User: The target is CcmA, an archaeal cell shape determination protein, possibly just one domain of it.

Target sequence: MIKKNEDNSNKQNEKRAVISSSGDLKEFEEHVSASGSTKISGGKVNKSLRISGSGIINGDLECNGLTSSGVIKGSGNITVHGDISSSGSFNIAGFLTGEEDADFSGSAEIGNVINIQGSLIASGSFKAGHFVRGEQGIKLSGSSEINGNLSSEKNITIDGSTYIEGNVVAEDVLFGVSREKIKKQHYKIHGSILAKNNVDIIKTHVEGDIKGKVVTIGQGSEILGTVYYVDNIEIDKKAKLTNESIQIKLDEL

Starting minibinder: MKKPIEVEFKLKGQGGKSVKLIAKNIPELLKEAVKLRKALKKAGLGDAITSSDIIKAFLIAMDDLGDYNSAAMKKLMKELRKID

The two are predicted to dock like this:
Amino acid sequence: MIKKNEDNSNKQNEKRAVISSSGDLKEFEEHVSASGSTKISGGKVNKSLRISGSGIINGDLECNGLTSSGVIKGSGNITVHGDISSSGSFNIAGFLTGEEDADFSGSAEIGNVINIQGSLIASGSFKAGHFVRGEQGIKLSGSSEINGNLSSEKNITIDGSTYIEGNVVAEDVLFGVSREKIKKQHYKIHGSILAKNNVDIIKTHVEGDIKGKVVTIGQGSEILGTVYYVDNIEIDKKAKLTNESIQIKLDEL
Amino acid sequence: MKKPIEVEFKLKGQGGKSVKLIAKNIPELLKEAVKLRKALKKAGLGDAITSSDIIKAFLIAMDDLGDYNSAAMKKLMKELRKID
């Protein structure tokens, strides 16, 4: 429970998070709202957290939802059983896992893995120190740096300048094509793009391979590996392929 | 011959001792991870290898294999929540 006093009769091995705030700290049926300068000790909160102002999380946190509109800084890992939403600065040193959706409209930096069982949307600055997974889709429309694999069971759409150290794995992979002509956008993938269906990219440098059923490689793209396609390939005259593309069978994808 | 999945945990505060889980696939790793967490809690060693440590290692194992078994991940989260 979150409040100014502690429950000394708590016999559970489960650590309860202790929440203190210089502003309002209000508990509701399904959430706790904190404003001002908020400190959260590591542990469990069986409610959603809504933090405005400044929030410092010391240690590993487990909660049922996390909404932040100010500054969040966490030293450990955060496990969220519901939605994650941050419109301010969100900086976590450890991993972040969410059982529903995550939406970062401000800046976000996750020092390790981010694993979202729902959809992951980041429209501001986004940095991850390890792999990133959004099971139900990923949309990155600000600048991003991902120091691992980027994967989804659904679509990955990127419309902001992005660097990805690992592979991009999804059903459809779309870089730069869902927005109008963006004059200064660049996408750099150190690994391979492995799609179950469509790959549609522009202004994208790929050091590894590209695999997909239908592959469209637009202007400003450079592929250093080999492009494998099942059904169709389109290559813009201003795109550069290092190796000849290879048509493969669906069971080879 | 398929390589087994190996995940090693250092027991914090136990003199550098470690525990290794070996499994042939992700579903079996799930069973071993849950068993480990139960044993640790029963032995009073819940802080030596935490649920967060297990979650991290499980996520990395799936990523290393390219086997994003969402059902296993959901079950791991549910089981750890029951134990803790």
């Amino acid at each position: 429970m979150i409040k100014k006093n502690e429950d000394n009769s708590n016999k559970q091995n489960e650590k309860r998070a202790v929440i203190s705030s210089s502003g309002d700290l209000k508990e509701f049926e399904e959430h706790v709202s904190a404003s001002g300068s908020t400190k959260i000790s590591g542990g469990k909160v069986n409610k959603s957290l809504r933090i405005s102002g400044s929030g410092i999380i010391n240690g590993d946190l487990e909660c049922n939802g996390l909404t932040s509109s100010g500054v969040i800084k966490g030293s450990g890992n955060i496990t969220v059983h519901g939605d994650i939403s941050s419109s301010g600065s969100f900086n976590i040193a450890g991993f972040l896992t969410g059982e529903e959706d995550a939406d970062f409209s401000g800046s976000a930096e996750i020092g390790n893995v981010i694993n979202i069982q729902g959809s992951l949307i980041a429209s501001g600055s986004f940095k991850a120190g390890h792999f990133v997974r959004g099971e139900q889709g990923i949309k990155l429309s600000g600048s991003s740096e991902i120091n691992g694999n980027l994967s989804s069971e659904k679509n990955i759409t990127i419309d902001g300048s992005t660097y990805i150290e690992g592979n991009v794995v999804a059903e459809d992979v779309l870089f730069g094509v869902s927005r109008e002509k963006i004059k200064k956008q660049h996408y750099k993938i150190h690994g391979s793009i492995l799609a179950k269906n469509n790959v549609d990219i522009i202004k994208t440098h790929v050091e590894g391979d590209i695999k997909g059923k239908v592959v469209t490689i637009g202007q400003g793209s450079e592929i250093l590996g080999t492009v494998y396609y099942v059904d169709n390939i389109e290559i813009d005259k201003k795109a550069k392929l290092t190796n000849e593309s290879i048509q493969i069978k669906l069971d080879e994808l | 011959m398929k390589k087994p999945i190996e995940v090693e945990f250092k027991l914090k505060g136990q003199g550098g001792k470690s525990v290794k889980l070996i499994a042939k696939n992700i579903p079996e790793l799930l069973k071993e991870a849950v068993k480990l967490r139960k044993a640790l809690k029963k032995a009073g060693l819940g802080d030596a290898i935490t649920s967060s440590d297990i979650i991290k290692a499980f996520l990395i194992a799936m990523d290393d294999l390219g086997d994003y078994n969402s059902a296993a991940m959901k079950k791991l989260m549910k089981e750890l929540r029951k134990i803790d």

Where is the binding site?

Model: It spans several strands and their loops. On the binder's second helix, S52 hydrogen-bonds to target D60, I55 and K56 rest on target F95, and L59 and D63 meet target F131. Binder Y68, in the following loop, lies against target R133, and the third helix reaches target E135, Q117 and N64. All structures and binding effects here are predictions, with no binder made or tested.

User: Each round mutates the binder, starting from the running best. What do L59M and Y68V do together?

Model: Predicted affinity is far lower. Helix residue L59 originally touches target N115 and F131, and Y68 covers target R133 and S151. The variant cannot be placed reliably. Losing the large ring may matter, but neither mutation is tested alone.

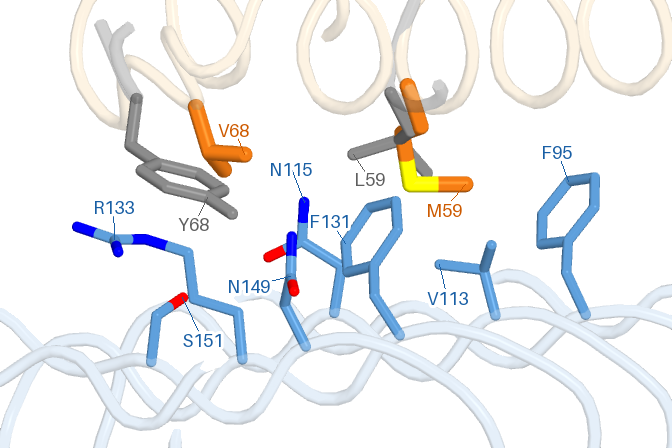
L59M and Y68V near target N115, F131, R133 and S151, with old side chains gray, new ones orange and target residues blue. These views use one predicted model apiece and draw its polar contacts as dashes; some don't hold up in repeat predictions, and the text doesn't count them.

User: What about D63F, on the second helix?

Model: It underperforms badly in silico. Aspartate sits against target F131 and hydrogen-bonds to target N149. Phenylalanine's side chain cannot make that bond, which may be why no dependable pose emerges.

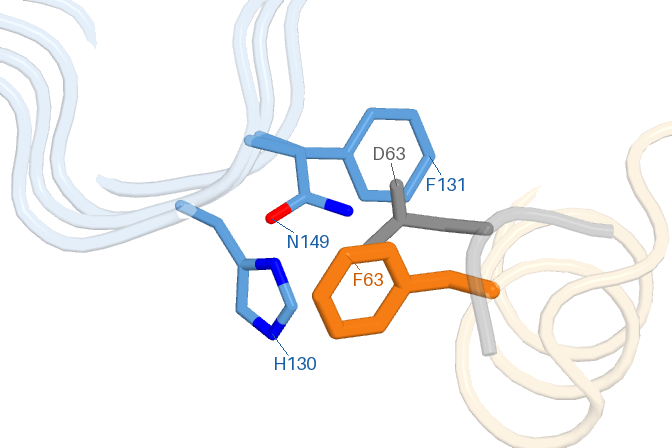
D63F beside target H130, F131 and N149.

User: And M77Y, on the third helix?

Model: Predicted affinity is lower. Methionine only grazes the target, whereas tyrosine hydrogen-bonds to target T97 and presses on target E99 and Q117. Binder R81 gains a salt bridge to target E99, but binder S52 loses target D60 and binder K74 loses target Q117. Accommodating the ring seems to cost more than it brings.

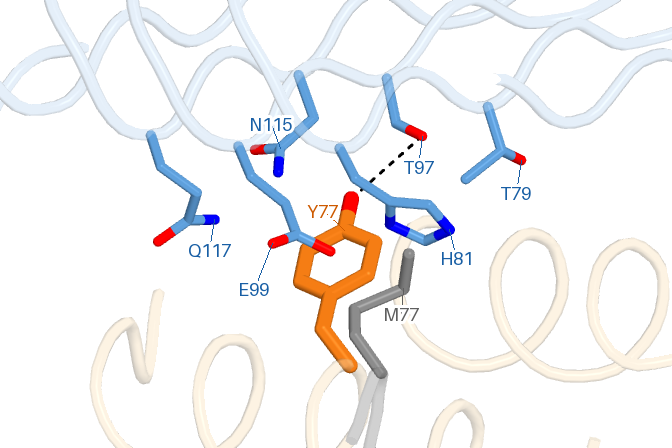
M77Y among target T97, E99 and Q117.

User: Further along that helix, how does R81N fare?

Model: Predicted affinity is essentially unchanged, so the starting design remains the running best. Arginine hydrogen-bonds to target N64 and leans on target H81, but sits near the positive target K44. Asparagine trades those contacts for a hydrogen bond to K44, apparently an even exchange.

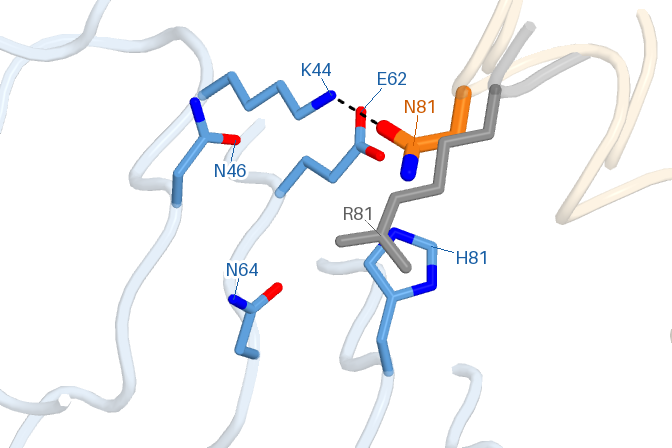
R81N near target K44, N64 and H81.

User: What happens with L59W?

Model: This mutation underperforms in silico. Leucine fits against target N115 and F131, while tryptophan leaves the pose uncertain. Its double ring may be too bulky here.

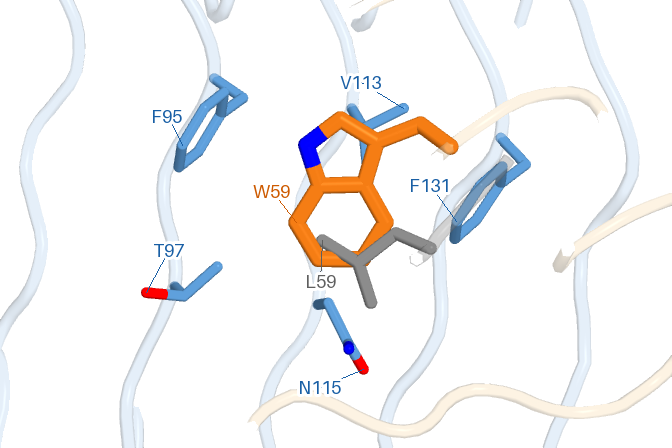
L59W beside target F95, N115 and F131.

User: And Y68W, in the loop?

Model: Predicted affinity is higher, making this the running best. Tryptophan keeps tyrosine's contact with target R133 and exchanges target S151 for F131. The broader ring plausibly suits both the flat, charged end of an arginine and an aromatic neighbor.

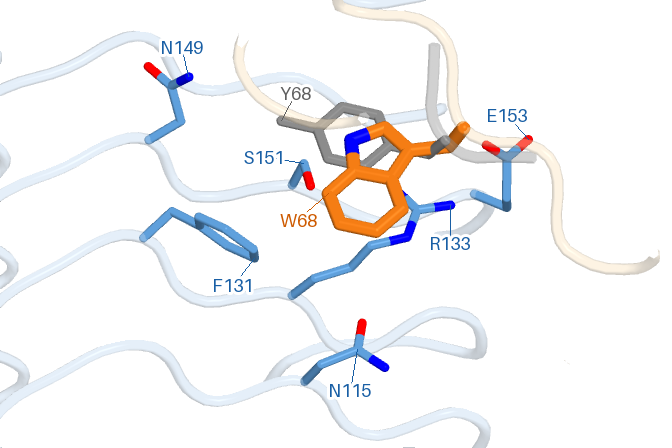
Y68W with target F131, R133 and S151.

User: What do S52N and G66Q do on top of that?

Model: The pair outperforms the running best in silico, and both are kept. Asparagine preserves serine's hydrogen bond to target D60 and contact with target F95, though it no longer touches target N77. In the loop, glutamine brushes target N149 and V169, where glycine has no lasting contact. Either mutation could be responsible.

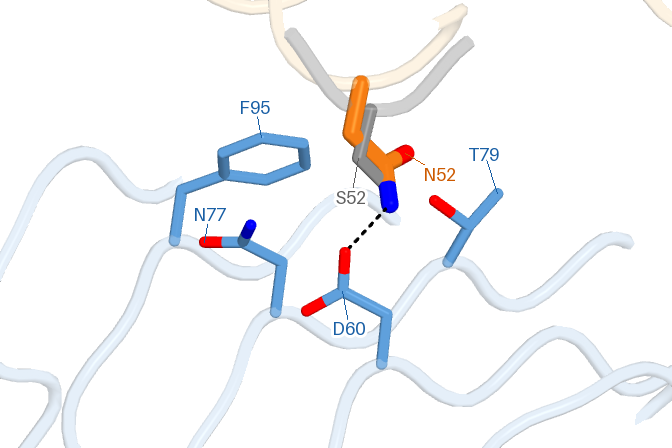
S52N near target D60, N77 and F95.

User: How about K56D, on the second helix?

Model: Predicted affinity is much lower. Aspartate touches target F95, as lysine does, and adds a hydrogen bond to target N77, but the binder shifts. New contacts form elsewhere, while binder N52 loses target D60 and both N52 and binder I55 leave F95. A short, charged side chain probably suits this aromatic patch less than lysine's long hydrocarbon stem.

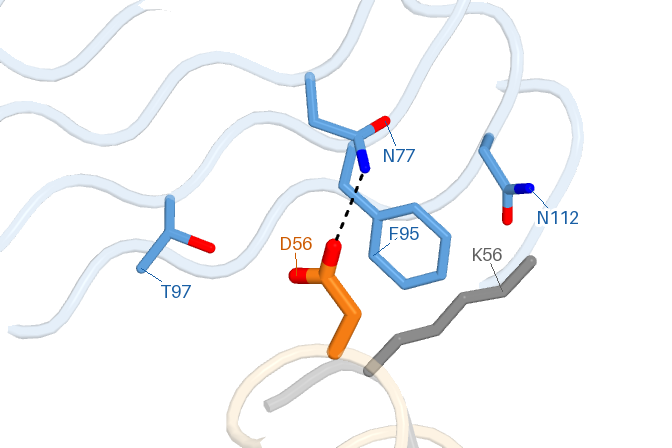
K56D beside target N77 and F95.

User: What about N52I with D84A?

Model: Together they underperform by a wide margin in silico. Isoleucine lies against target D60, N77 and F95 but cannot keep asparagine's hydrogen bond to D60. The binder's terminal residue only skims the target either way. Although binder S70 and R81 gain hydrogen bonds, covering an acid with a nonpolar group may be costly; the pairing leaves that unproven.

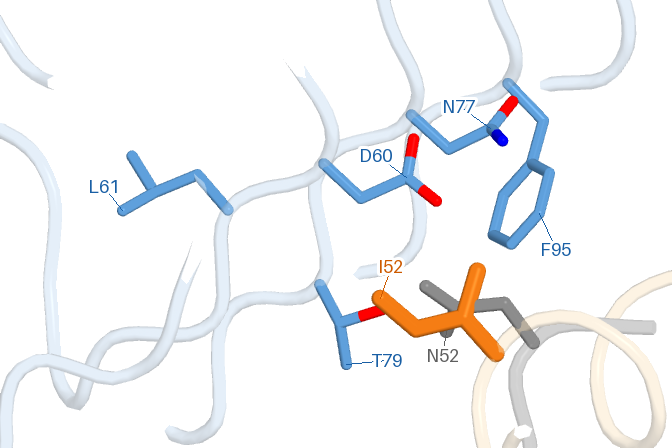
N52I with target D60, N77 and F95.

User: And R81K with I83L, both on the third helix?

Model: Predicted affinity is lower for this pair. Lysine gives up arginine's contacts with target N64 and H81 and puts its positive charge near target K44. Leucine just reaches target Q12, where isoleucine has no stable contact. Uncompensated repulsion is a possible cause, though I83L may contribute.

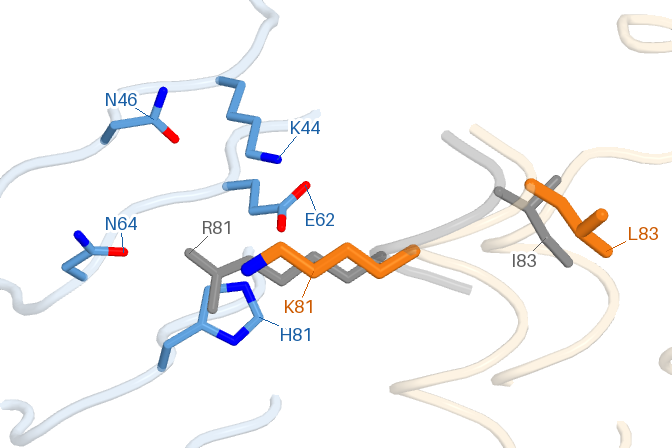
R81K, from the R81K and I83L variant, near target K44, N64 and H81.

User: What does D63V do?

Model: In silico, it underperforms heavily. Aspartate's contacts with target F131 and N149 give way to an unresolved pose. Valine is similar in size, so bulk is an unlikely explanation, and the missing polar group a likelier one.

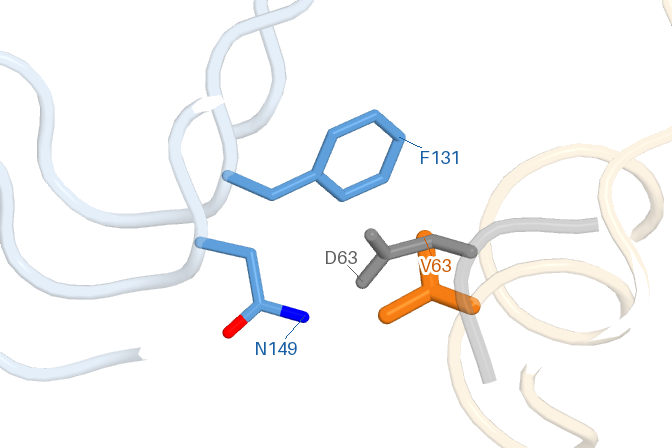
D63V beside target F131 and N149.

User: How do Q66K and R81E fare?

Model: They leave predicted affinity far lower. Glutamate forms a salt bridge with target K44, but loses arginine's contacts with target N64 and H81 and approaches the negative target E62. Lysine at binder position 66 grazes target N167 and L194 instead of N149 and V169. One repulsion may have replaced another, or losing the glutamine may be the problem.

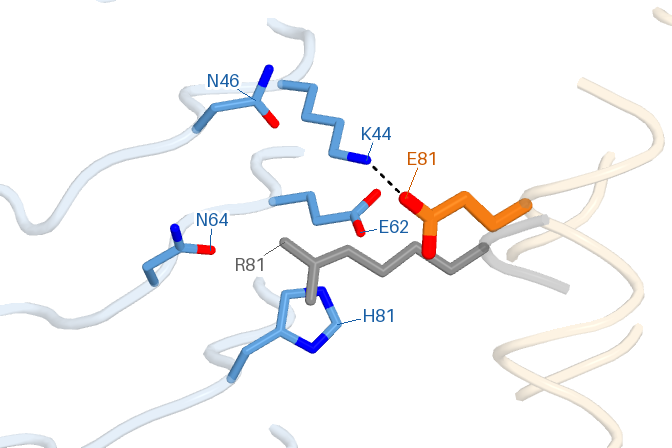
R81E among target K44, E62, N64 and H81.

User: What if W68Y restores the loop's tyrosine?

Model: Predicted affinity is sharply lower. The ring returns to target R133 and S151 and loses target F131. Binder L59 and S70 gain contacts, evidently without compensating. This supports the idea that one ring spanning F131 and R133 is valuable.

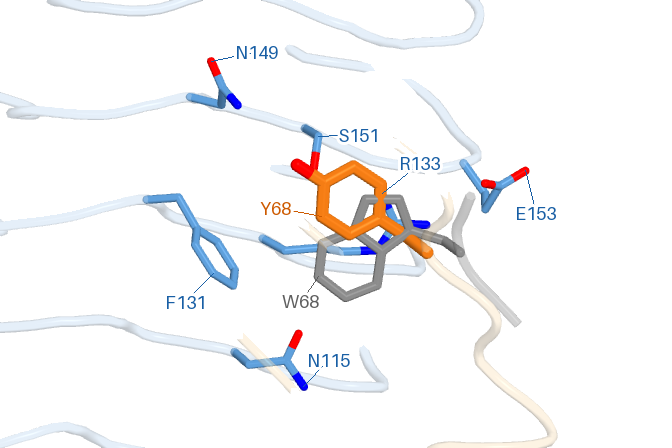
W68Y with target F131, R133 and S151.

User: And K56L?

Model: It outperforms the running best in silico and is carried forward. Leucine keeps lysine's contact with target F95 and adds target V113. An uncharged, hydrophobic side chain likely suits these nonpolar neighbors, consistent with aspartate's poor showing here.

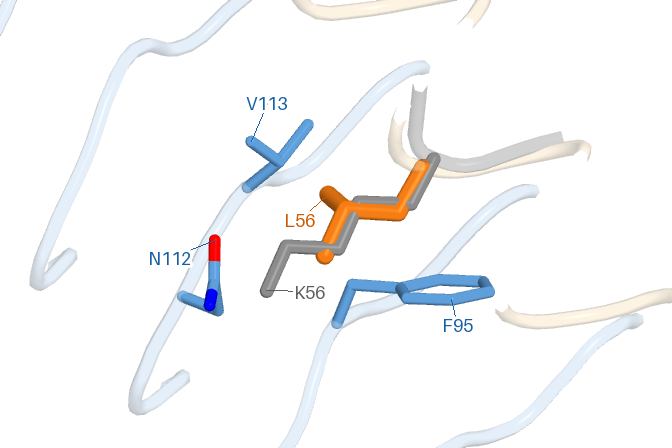
K56L beside target F95 and V113.

User: What about I55F with D63L, both on the second helix?

Model: Predicted affinity is much lower. Before the mutations, I55 rests on target F95 and D63 contacts target F131 and N149; afterward, no trustworthy pose is found. Leucine fits the pattern of nonpolar replacements at position 63, so little can be concluded about I55F.

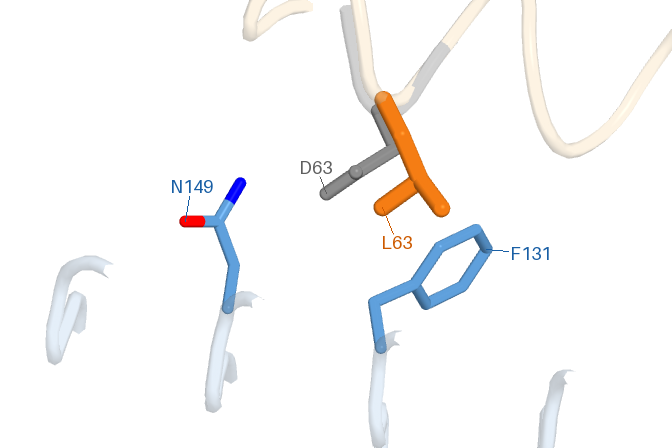
D63L near target F131 and N149, with the variant laid onto the earlier design's pose.

User: How does Q66I turn out?

Model: The variant underperforms markedly in silico. Glutamine's faint contacts with target N149 and V169 disappear, and binder R81 swaps its hydrogen bond to target N64 for a salt bridge with target E62. These changes hardly explain so large a loss. Branched isoleucine might distort the loop.

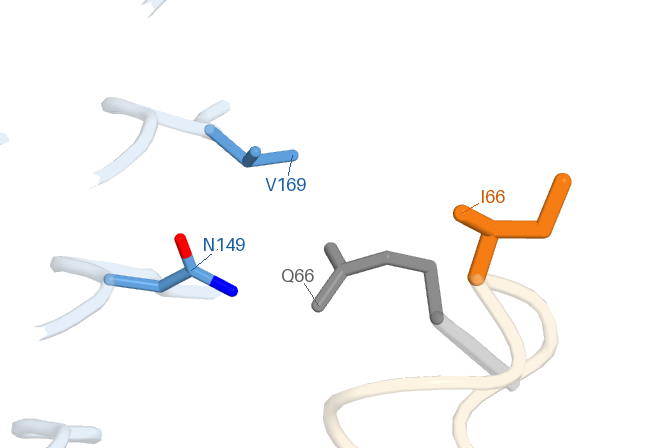
Q66I near target N149 and V169.

User: And D63S?

Model: Here predicted affinity is far lower. Serine still touches target F131 and hydrogen-bonds to target N149, though it packs less against N149. Binder R81 moves from target N64 to E62, and binder L56 picks up target N112. A hydrogen bond alone therefore seems insufficient; aspartate's charge or reach may also matter.

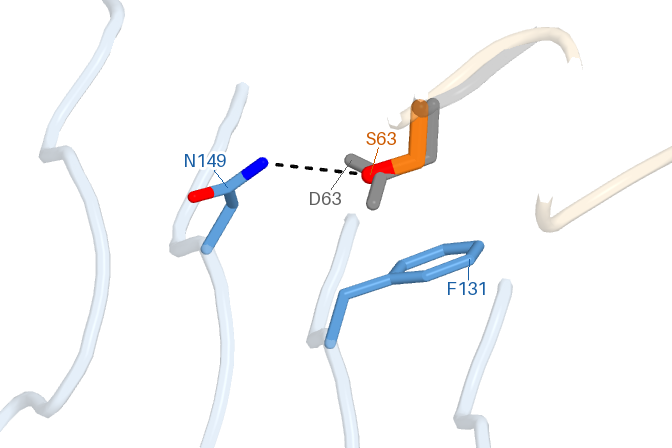
D63S beside target F131 and N149.

User: Which design is best overall, and what does this target want?

Model: The best carries S52N, K56L, G66Q and Y68W. Its interface is confidently modelled, and its predicted affinity is far higher than the starting design's.

Final sequence: MKKPIEVEFKLKGQGGKSVKLIAKNIPELLKEAVKLRKALKKAGLGDAITSNDIILAFLIAMDDLQDWNSAAMKKLMKELRKID

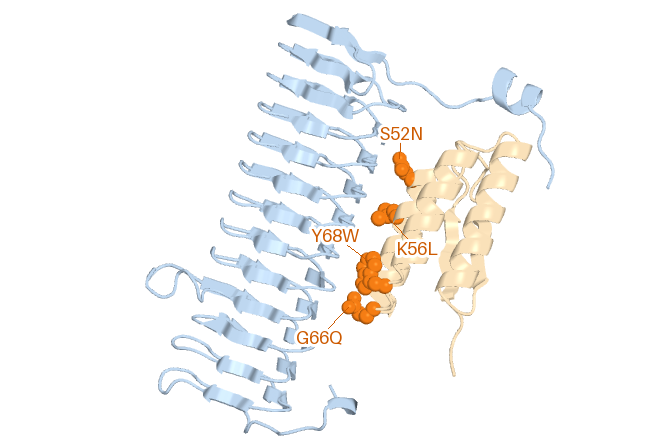
The final complex, with the target pale blue, the binder pale orange and side chains that differ from the start as orange spheres.

Model: The predictions favor a hydrophobic face on the binder's second helix, with I55 and L56 on target F95, L56 also reaching target V113, and L59 against target N115 and F131. Polar residues flank it: a hydrogen-bond donor at binder position 52 for target D60, and aspartate at 63 for target N149. In the loop, they favor tryptophan at 68, spanning target F131 and R133, and glutamine over isoleucine at 66.

At the edges, binder K41 hydrogen-bonds to target N13, and binder S70 to target E135. Binder position 81 appears to accept arginine or asparagine, each finding a hydrogen-bond partner.

The predictions argue against replacing D63, putting aspartate at 56, or placing large rings at 59 or 77. They also suggest caution about any new hydrogen bond or salt bridge that comes at the expense of established contacts.